Side-chain replacements in a minibinder for CheW

The target is the chemotaxis protein CheW from Roseobacteraceae.

Target sequence: MTDSAETQMVLTFALDGETFAIPVGHVDEIIDPLPITRAPNADAFAPGLINVRGAIAPFVDLRHRLGMRPAEVQEASRVLVLDLVVGGEATKVAMLADDVADITETAVADLEAVPELGVRWPIDLIRGVAKKDGALVIVLDVDAAFAPQNLQ

Starting binder, an 88-residue minibinder: QRKKIKILYIILSFLYPDPEFRKLILAFEDIIDIIEAVEDKEYVKEKIKKKFKKLKELFKKKDGGDFEVFDAVGETLFELLFELFFNQ

Computed backbone of the complex, before any changes:
């Protein structure tokens, strides 16, 4: 177990009325929605590509992996550009969030393990759950949640 | 140039996770080496189109929509990736 004084800064954002969080070290930038170049017959998790100032990144739909309804761009929608490591390489991916809320501290020791009981989402995508202002915050395992499937 | 190609393979892993499709893409490694060695964009484009056409013929024996998906993806994917990575 880590020291109970250890904290991590996370970005909180909304998907389908639920609050999720990822460590801010993975967040490259937050931008307004941009046009998506759809790829023909692409996987539902990654339906296309986005051009962020000349850098091409896969546009991913985390809602699909979470079993949520497809996203629609809303007034509060933002695109999160994330830094990941995929296949040992630094890689950018982009996702649509319904809203981006805050950067906050989360104590690592206070994250509850997510037991199989009562969880709507695949537990292997979730690092843990925290509580903020009476609401649950689902802290994602970024490497698991955003990795391409069947990477061999 | 090599880093761009590796990024390309990673992007394709997101878009087309089916292992059979990724095997097809990896079979184009020598085409990617040609892209690095040849600066004539139109020559490279035509060479890659011919390679995809040849692979399409090898896979035509499989019936149904899988070939149609592969054919449409191959040509469109090349155009998309060429514009995204080699458009100056």
């Amino acid at each position: 177990m880590t020291d109970s004084a250890e904290t991590q800064m996370v970005l909180t954002f909304a998907l389908d009325g639920e609050t999720f969080a990822i460590p801010v070290g993975h967040v490259d930038e937050i931008i307004d929605p941009l046009p998506i170049t759809r790829a023909p017959n692409a996987d539902a998790f990654a339906p296309g590509l986005i051009n962020v100032r000349g850098a091409i990144a896969p546009f991913v739909d985390l809602r699909h992996r979470l079993g949520m309804r497809p996203a629609e761009v809303q007034e509060a929608s933002r695109v999160l550009v994330l830094d990941l490591v995929v296949g040992g390489e630094a890689t950018k991916v982009a996702m649509l969030a319904d809203d981006v809320a805050d950067i906050t501290e989360t104590a690592v020791a206070d994250l509850e393990a997510v037991p199989e009981l009562g969880v709507r989402w695949p537990i292997d995508l979730i690092r843990g759950v925290a509580k903020k202002d009476g609401a649950l915050v689902i802290v994602l395992d970024v490497d698991a949640a955003f990795a391409p499937q069947n990477l061999q | 140039q090599r880093k761009k190609i590796k990024i390309l393979y990673i992007i394709l892993s997101f878009l087309y996770p089916d292992p059979e499709f990724r095997k097809l893409i990896l079979a184009f490694e020598d085409i990617i080496d040609i892209i690095e060695a040849v600066e004539d964009k139109e020559y490279v484009k035509e060479k890659i189109k011919k390679k995809f056409k040849k692979l399409k013929e090898l896979f035509k024996k499989k019936d149904g929509g899988d070939f149609e998906v592969f054919d449409a993806v191959g040509e469109t994917l090349f155009e998309l990736l060429f514009e995204l990575f080699f458009n100056q």

All structures and binding effects described here are computed, and none has been tested by experiment.

The first trial is K6Y + V69A, and under it, predicted binding is essentially unaffected. In the binder's first helix, position 6 trades a salt bridge with target E89 for a hydrogen bond to the backbone of target G87, while still resting against E89. In the fourth helix, the smaller A69 only grazes target N41, where valine made firm contact. The gains and losses may cancel, and the starting binder remains the working design.

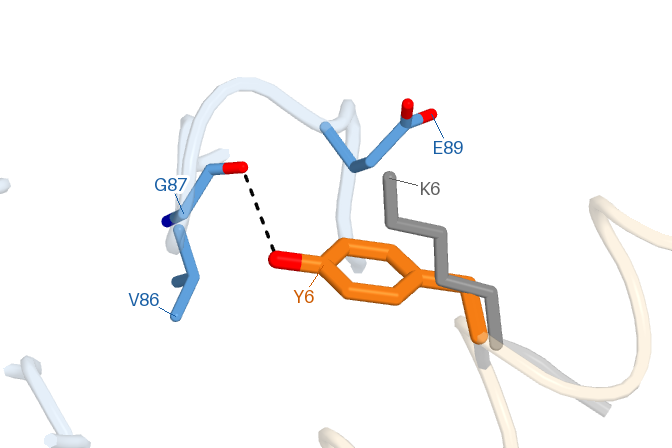
K6Y beside target V86, G87 and E89, with the old side chain in gray, the new one in orange and the target's residues in blue. Throughout, dashed lines are the polar contacts of just the one model drawn; a bond that most other predictions lack is treated as absent in the text.

Against the working design, the I10V + Y16Q variant loses on predicted affinity. Binder I10 lies against target V86, E89 and T91, while Y16, in the loop after the first helix, covers target N41 and A42 and hydrogen bonds to the backbone of P40. The variant has no reliable modeled placement. Shortening one side chain and removing the other's ring plausibly costs packing, though either could be responsible.

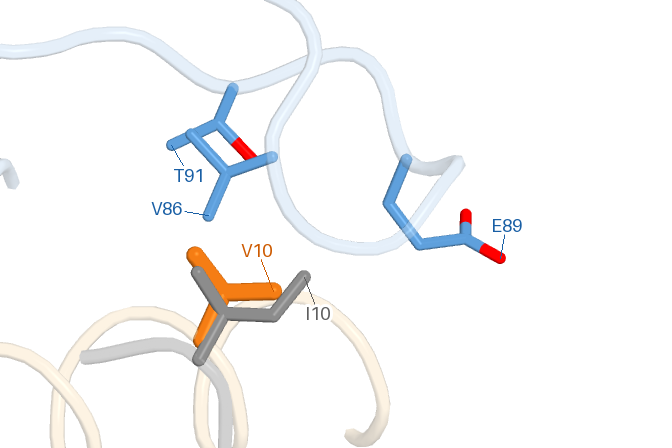
I10V with target V86, E89 and T91.

With L80P, predicted binding comes out about equal to the working design. Leucine in the binder's fourth helix meets target T37 and L49, which proline only brushes. Binder L77 picks up contact with L49, perhaps compensating, while binder L84 leaves target I56. Proline usually strains a helix, so the tolerance is surprising, but the replacement is not kept.

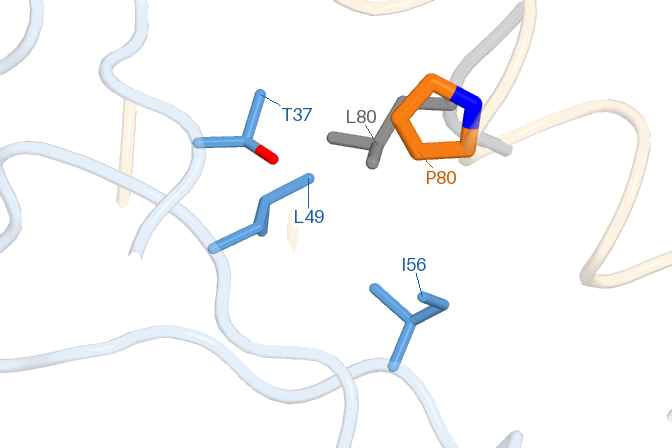
L80P near target T37, L49 and I56, with the old binder laid onto the new pose.

As a result of R22F + L84A, predicted affinity is neither gained nor lost. Binder R22, in the second helix, hydrogen bonds to the backbone of target N150, and phenylalanine finds no lasting contact in its place. At binder position 84, alanine still reaches target I56. Neither long side chain seems essential, and the working design stands.

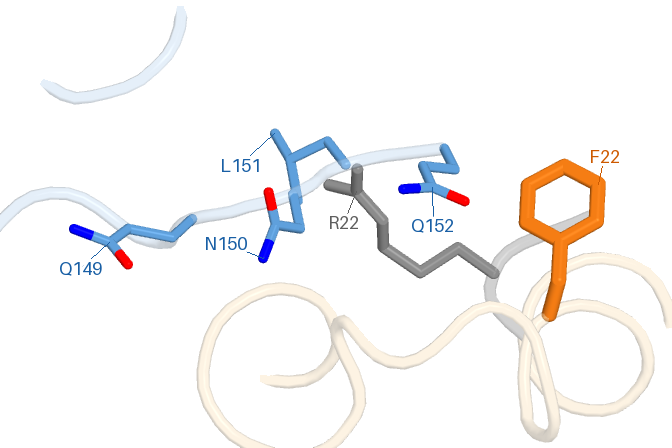
R22F alongside target Q149, N150, L151 and Q152.

Under S13A + A72I, modeled binding is about the same. Binder position 13 only skims target P148, Q149 and L151, with or without its hydroxyl. Isoleucine at binder position 72 turns a glancing contact with target P40 into real packing, but the pair brings no clear benefit and is left behind.

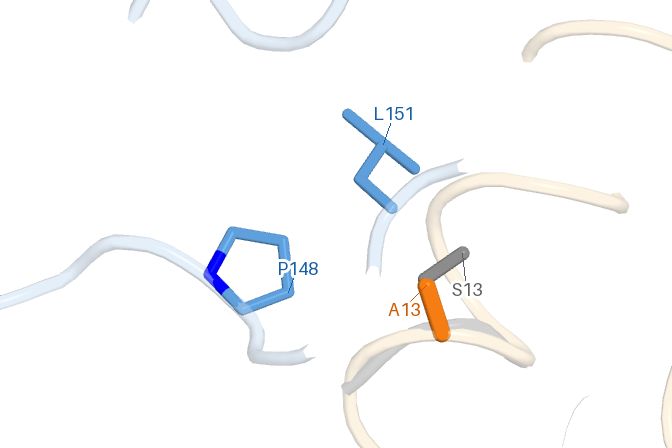
S13A next to target P148 and L151.

Against the working design, K6R + F14Y wins on predicted affinity. Binder F14 sits in a hydrophobic patch formed by target F45, P58, V60, V86, V93 and P148. Tyrosine keeps most of that, gives up V86, adds A46, F146 and A147, and hydrogen bonds to the backbone of F146. A ring tipped with a hydroxyl suits a greasy site with an available backbone partner, which may explain the gain, although the replacements are not tested separately. Binder R6 touches target E89 without the earlier salt bridge, and binder T76 and L84 lose their contacts. Both replacements enter the working design.

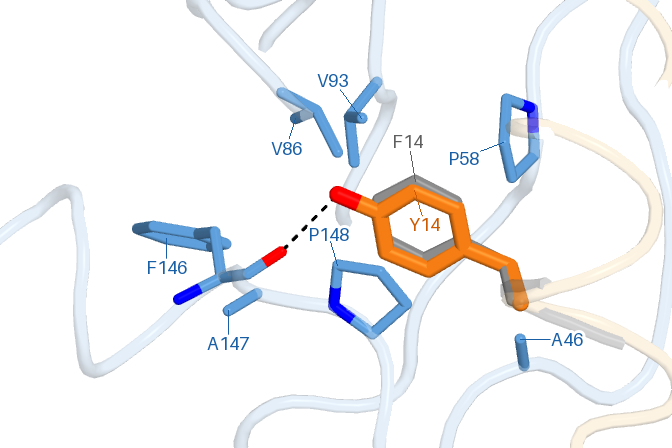
F14Y among target A46, P58, V86, V93, F146, A147 and P148.

With L15K + A72L, predicted binding comes out much weaker. Binder L15 nestles among target A39, A42, A46, G48 and L49, with a backbone-to-backbone hydrogen bond to D43, and binder A72 meets target P40. The variant cannot be placed with confidence. Putting a charge into leucine's nonpolar niche is the likelier problem, especially as a bulkier isoleucine at position 72 is tolerated in the S13A + A72I trial.

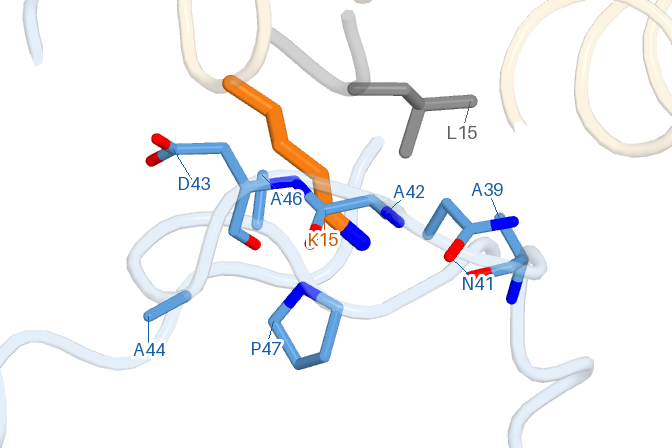
L15K near target A39, A42, D43 and A46, with the variant laid onto the earlier design's pose.

As a result of Y14R + P17L, a great deal of predicted affinity is lost, and no dependable pose emerges. Arginine would bring a charge into the hydrophobic patch that binder Y14 fills. Binder P17 lies against target D43 and Q149, and leucine would loosen the loop that proline stiffens. Either change could do the damage.

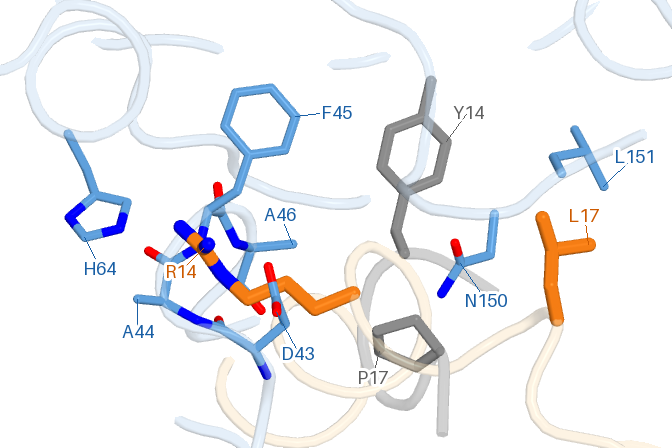
Y14R + P17L near target D43, F45, A46 and N150, with the variant laid onto the earlier design's pose.

Under P19I + E83Q, predicted binding is better. Binder loop position 19 has no persistent target contact as either residue. Position 83, in the fourth helix, lies against target I56 before and after, while binder V69 and A72 lose their contacts. A neutral amide may be more comfortable than a charge beside isoleucine, but the contacts do not settle the cause. Both replacements are carried forward.

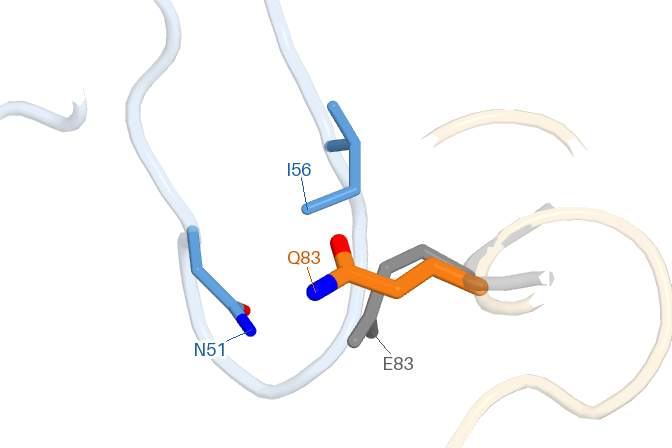
E83Q with target N51 and I56.

Against the working design, L15V + P17I loses heavily on predicted affinity, leaving no trustworthy pose. Valine is nonpolar, but it is shorter than binder L15 and branches near the backbone, so it may fit poorly between target A39, A46 and L49. The variant also removes binder P17, which by now has a backbone hydrogen bond to target N150 as well as its packing. The two effects cannot be separated.

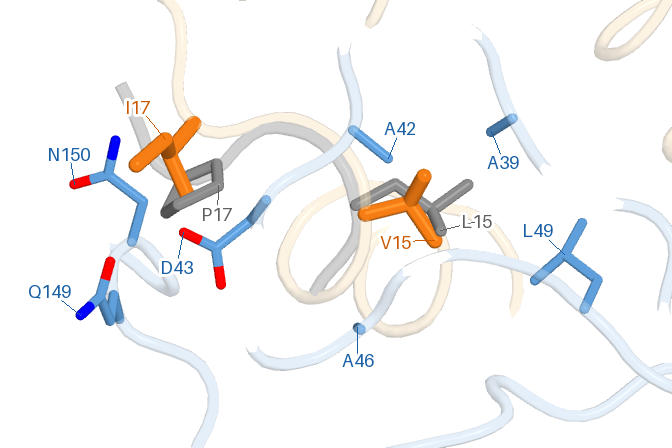
L15V + P17I with target A39, A42, D43, A46, L49, Q149 and N150.

With I11K + T76E, modeled binding comes out far weaker. Binder K11 keeps isoleucine's contact with target P58 and even adds a hydrogen bond to the backbone of I56. Binder E76 loses threonine's light touch on target A39 and P40. Nearby contacts reshuffle, with some gained but binder L15 leaving target A46 and binder Q83 leaving I56. The cost of placing charges beside nonpolar surface probably outweighs the new bonds.

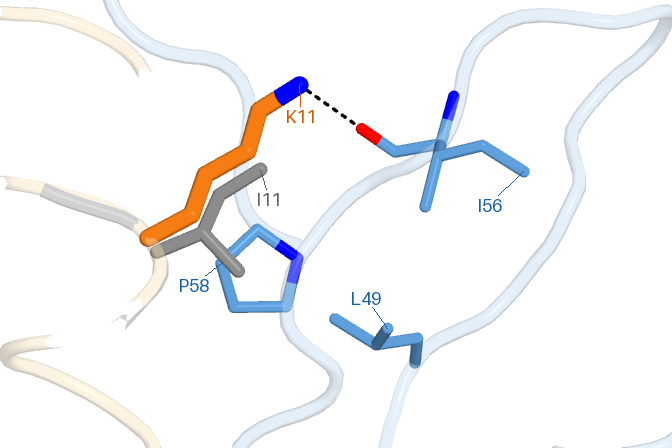
I11K beside target L49, I56 and P58.

As a result of Y14S + N87V, predicted affinity falls sharply, and the binder's placement becomes uncertain. Binder N87, near the end of the chain, hardly reaches target G54, so suspicion falls on position 14. Serine keeps a hydroxyl, but without the ring it is unlikely to fill the patch around target P58, V60 and V93 or reach the backbone of F146.

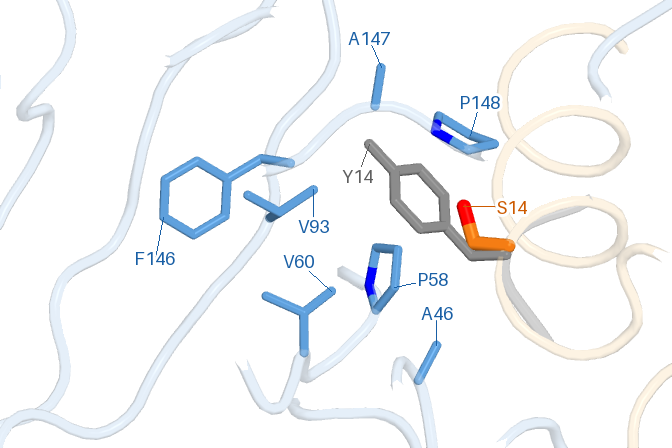
Y14S with target A46, P58, V60, V93, F146, A147 and P148.

Under I11A + L15G, predicted binding is worse. Binder A11 only grazes target L49 and P58, and G15 loses all of leucine's packing while keeping the backbone hydrogen bond to target D43. The lost nonpolar surface is a reasonable explanation. Still, the decline is milder than with L15V + P17I, so side-chain size at position 15 cannot be the whole story, and keeping binder P17 may matter.

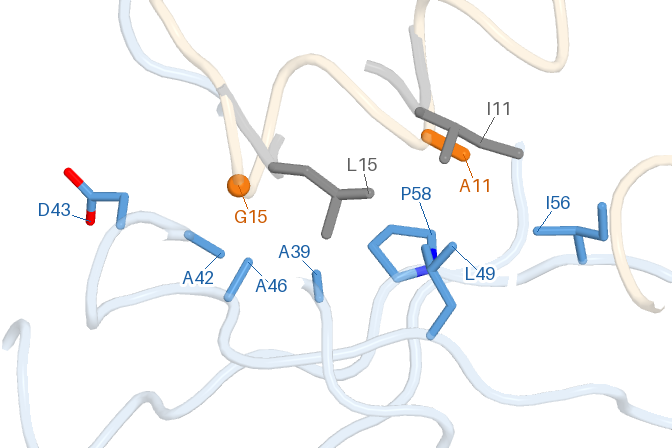
I11A + L15G with target A39, A42, D43, A46, L49, I56 and P58.

Against the working design, the Y16F variant wins on predicted affinity. The binder's ring stays on target N41 and A42 but gives up its hydrogen bond to the backbone of P40. Elsewhere, binder I10 takes over from Y9 against target L151, binder S13 hydrogen bonds to the backbone of target Q152, and binder D18 comes close to the like-charged target D43. Dropping the hydroxyl may let the binder settle better against the target's tail. This lone replacement earns the credit and joins the working design.

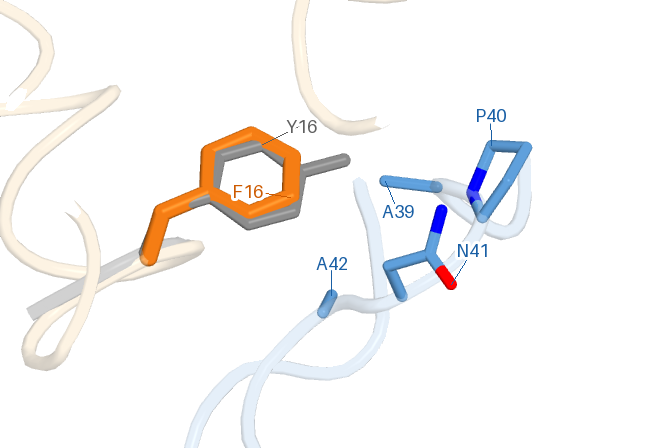
Y16F with target A39, P40, N41 and A42.

With I19S + D71T, predicted binding comes out much weaker. Binder I19 now makes a backbone hydrogen bond to target Q152, which serine does not retain, and binder T71 loses aspartate's faint contact with target N41. The contacts of binder I10 and S13 with the target's tail also vanish. Since serine has the same backbone groups as isoleucine, a shift in the loop's shape is a possible cause.

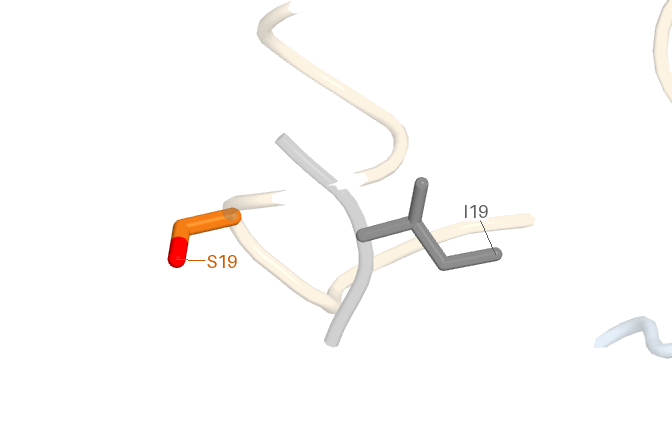
I19S, with no target residue close enough to be drawn.

As a result of K41E + E46N, a large amount of predicted affinity is gained. Both positions lie in the binder's third helix, and neither holds a contact with the target before or after, so the contacts do not explain the result. An effect on the binder's own fold or charge distribution is conceivable. The working design takes both replacements.

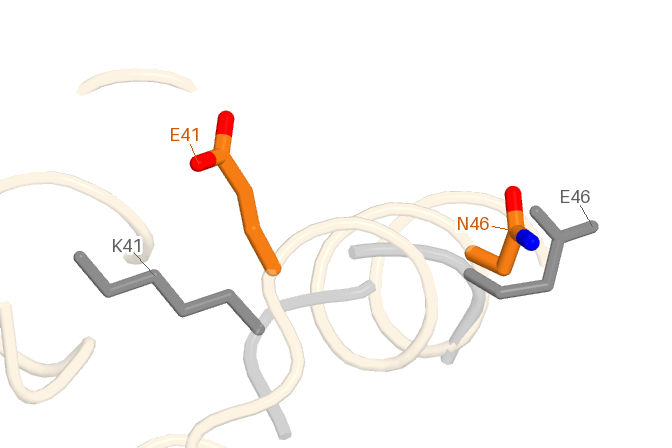
K41E + E46N, with the old binder laid onto the new pose and no target residue close enough to be drawn.

Under V69E + A72E, predicted binding is far worse. Binder position 69 stays clear of the target, but A72 has a backbone hydrogen bond to target N41, which becomes a mere brush with P40 and N41. The hydrogen bonds from binder S13 and I19 to target Q152 disappear too. Added negative charge near the target's acidic D43 loop may unsettle the pose.

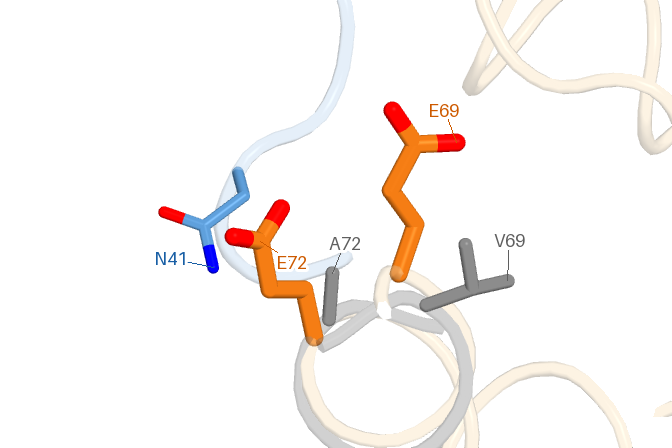
V69E + A72E near target N41.

Against the working design, R6H + I10L loses badly on predicted affinity. By this point binder R6 forms a salt bridge with target E89, and the shorter, mostly neutral histidine makes no stable contact. Binder L10 keeps target V86 but loses E89 and L151, while binder K3 leaves E89 and binder L80 leaves target I56. Because K6Y + V69A gives up a salt bridge without a clear penalty, the broader loss of packing may matter more.

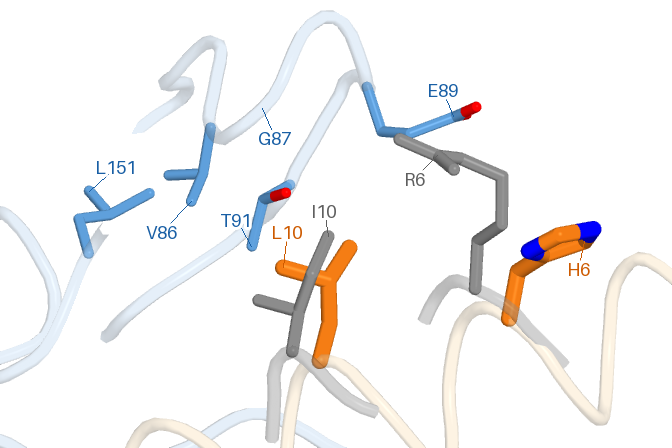
R6H + I10L with target V86, G87, E89, T91 and L151.

The best design overall carries K6R + F14Y + Y16F + P19I + K41E + E46N + E83Q. It is predicted to bind far better than the starting binder, with a confidently modeled interface.

Final binder sequence: QRKKIRILYIILSYLFPDIEFRKLILAFEDIIDIIEAVEDEEYVKNKIKKKFKKLKELFKKKDGGDFEVFDAVGETLFELLFQLFFNQ

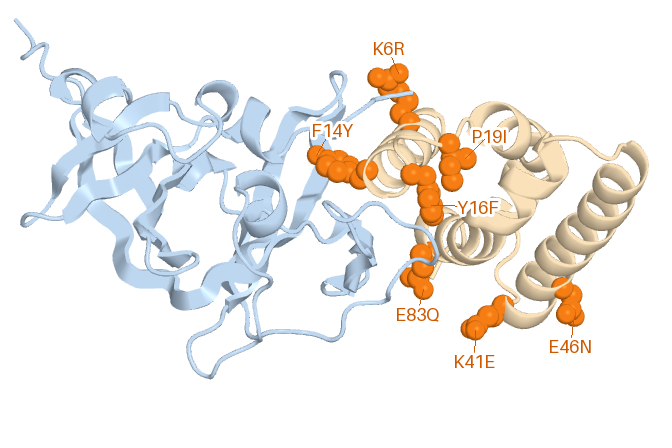
The whole final complex, with the target in pale blue, the binder in pale orange and side chains that differ from the start as orange spheres.

The predictions favor an interface built on the binder's first helix and the loop after it. They favor an aromatic ring at position 14, with tyrosine filling the target's hydrophobic patch and bonding to the backbone of F146. Around it they favor leucine at 15 against target A39, A42, A46 and L49, isoleucine at 11 against target P58, and isoleucine at 10 against target V86, E89 and L151. Position 6 suits a long side chain that reaches target E89.

In the binder's loop, the preferred residues are phenylalanine at 16, over target N41 and A42, proline at 17, and isoleucine at 19, whose backbone meets target Q152. The fourth helix tolerates more variation, with neutral Q83 lying against target I56 and hydrogen bonding to N51. Binder E41 and N46 are favored together, for reasons the interface does not reveal.

The predictions disfavor charged or much smaller residues at binder positions 11, 14 and 15, replacing P17, and adding glutamates where the fourth helix faces target P40 and N41. Most of that evidence comes from paired replacements, so it speaks more firmly about these regions than about any single residue.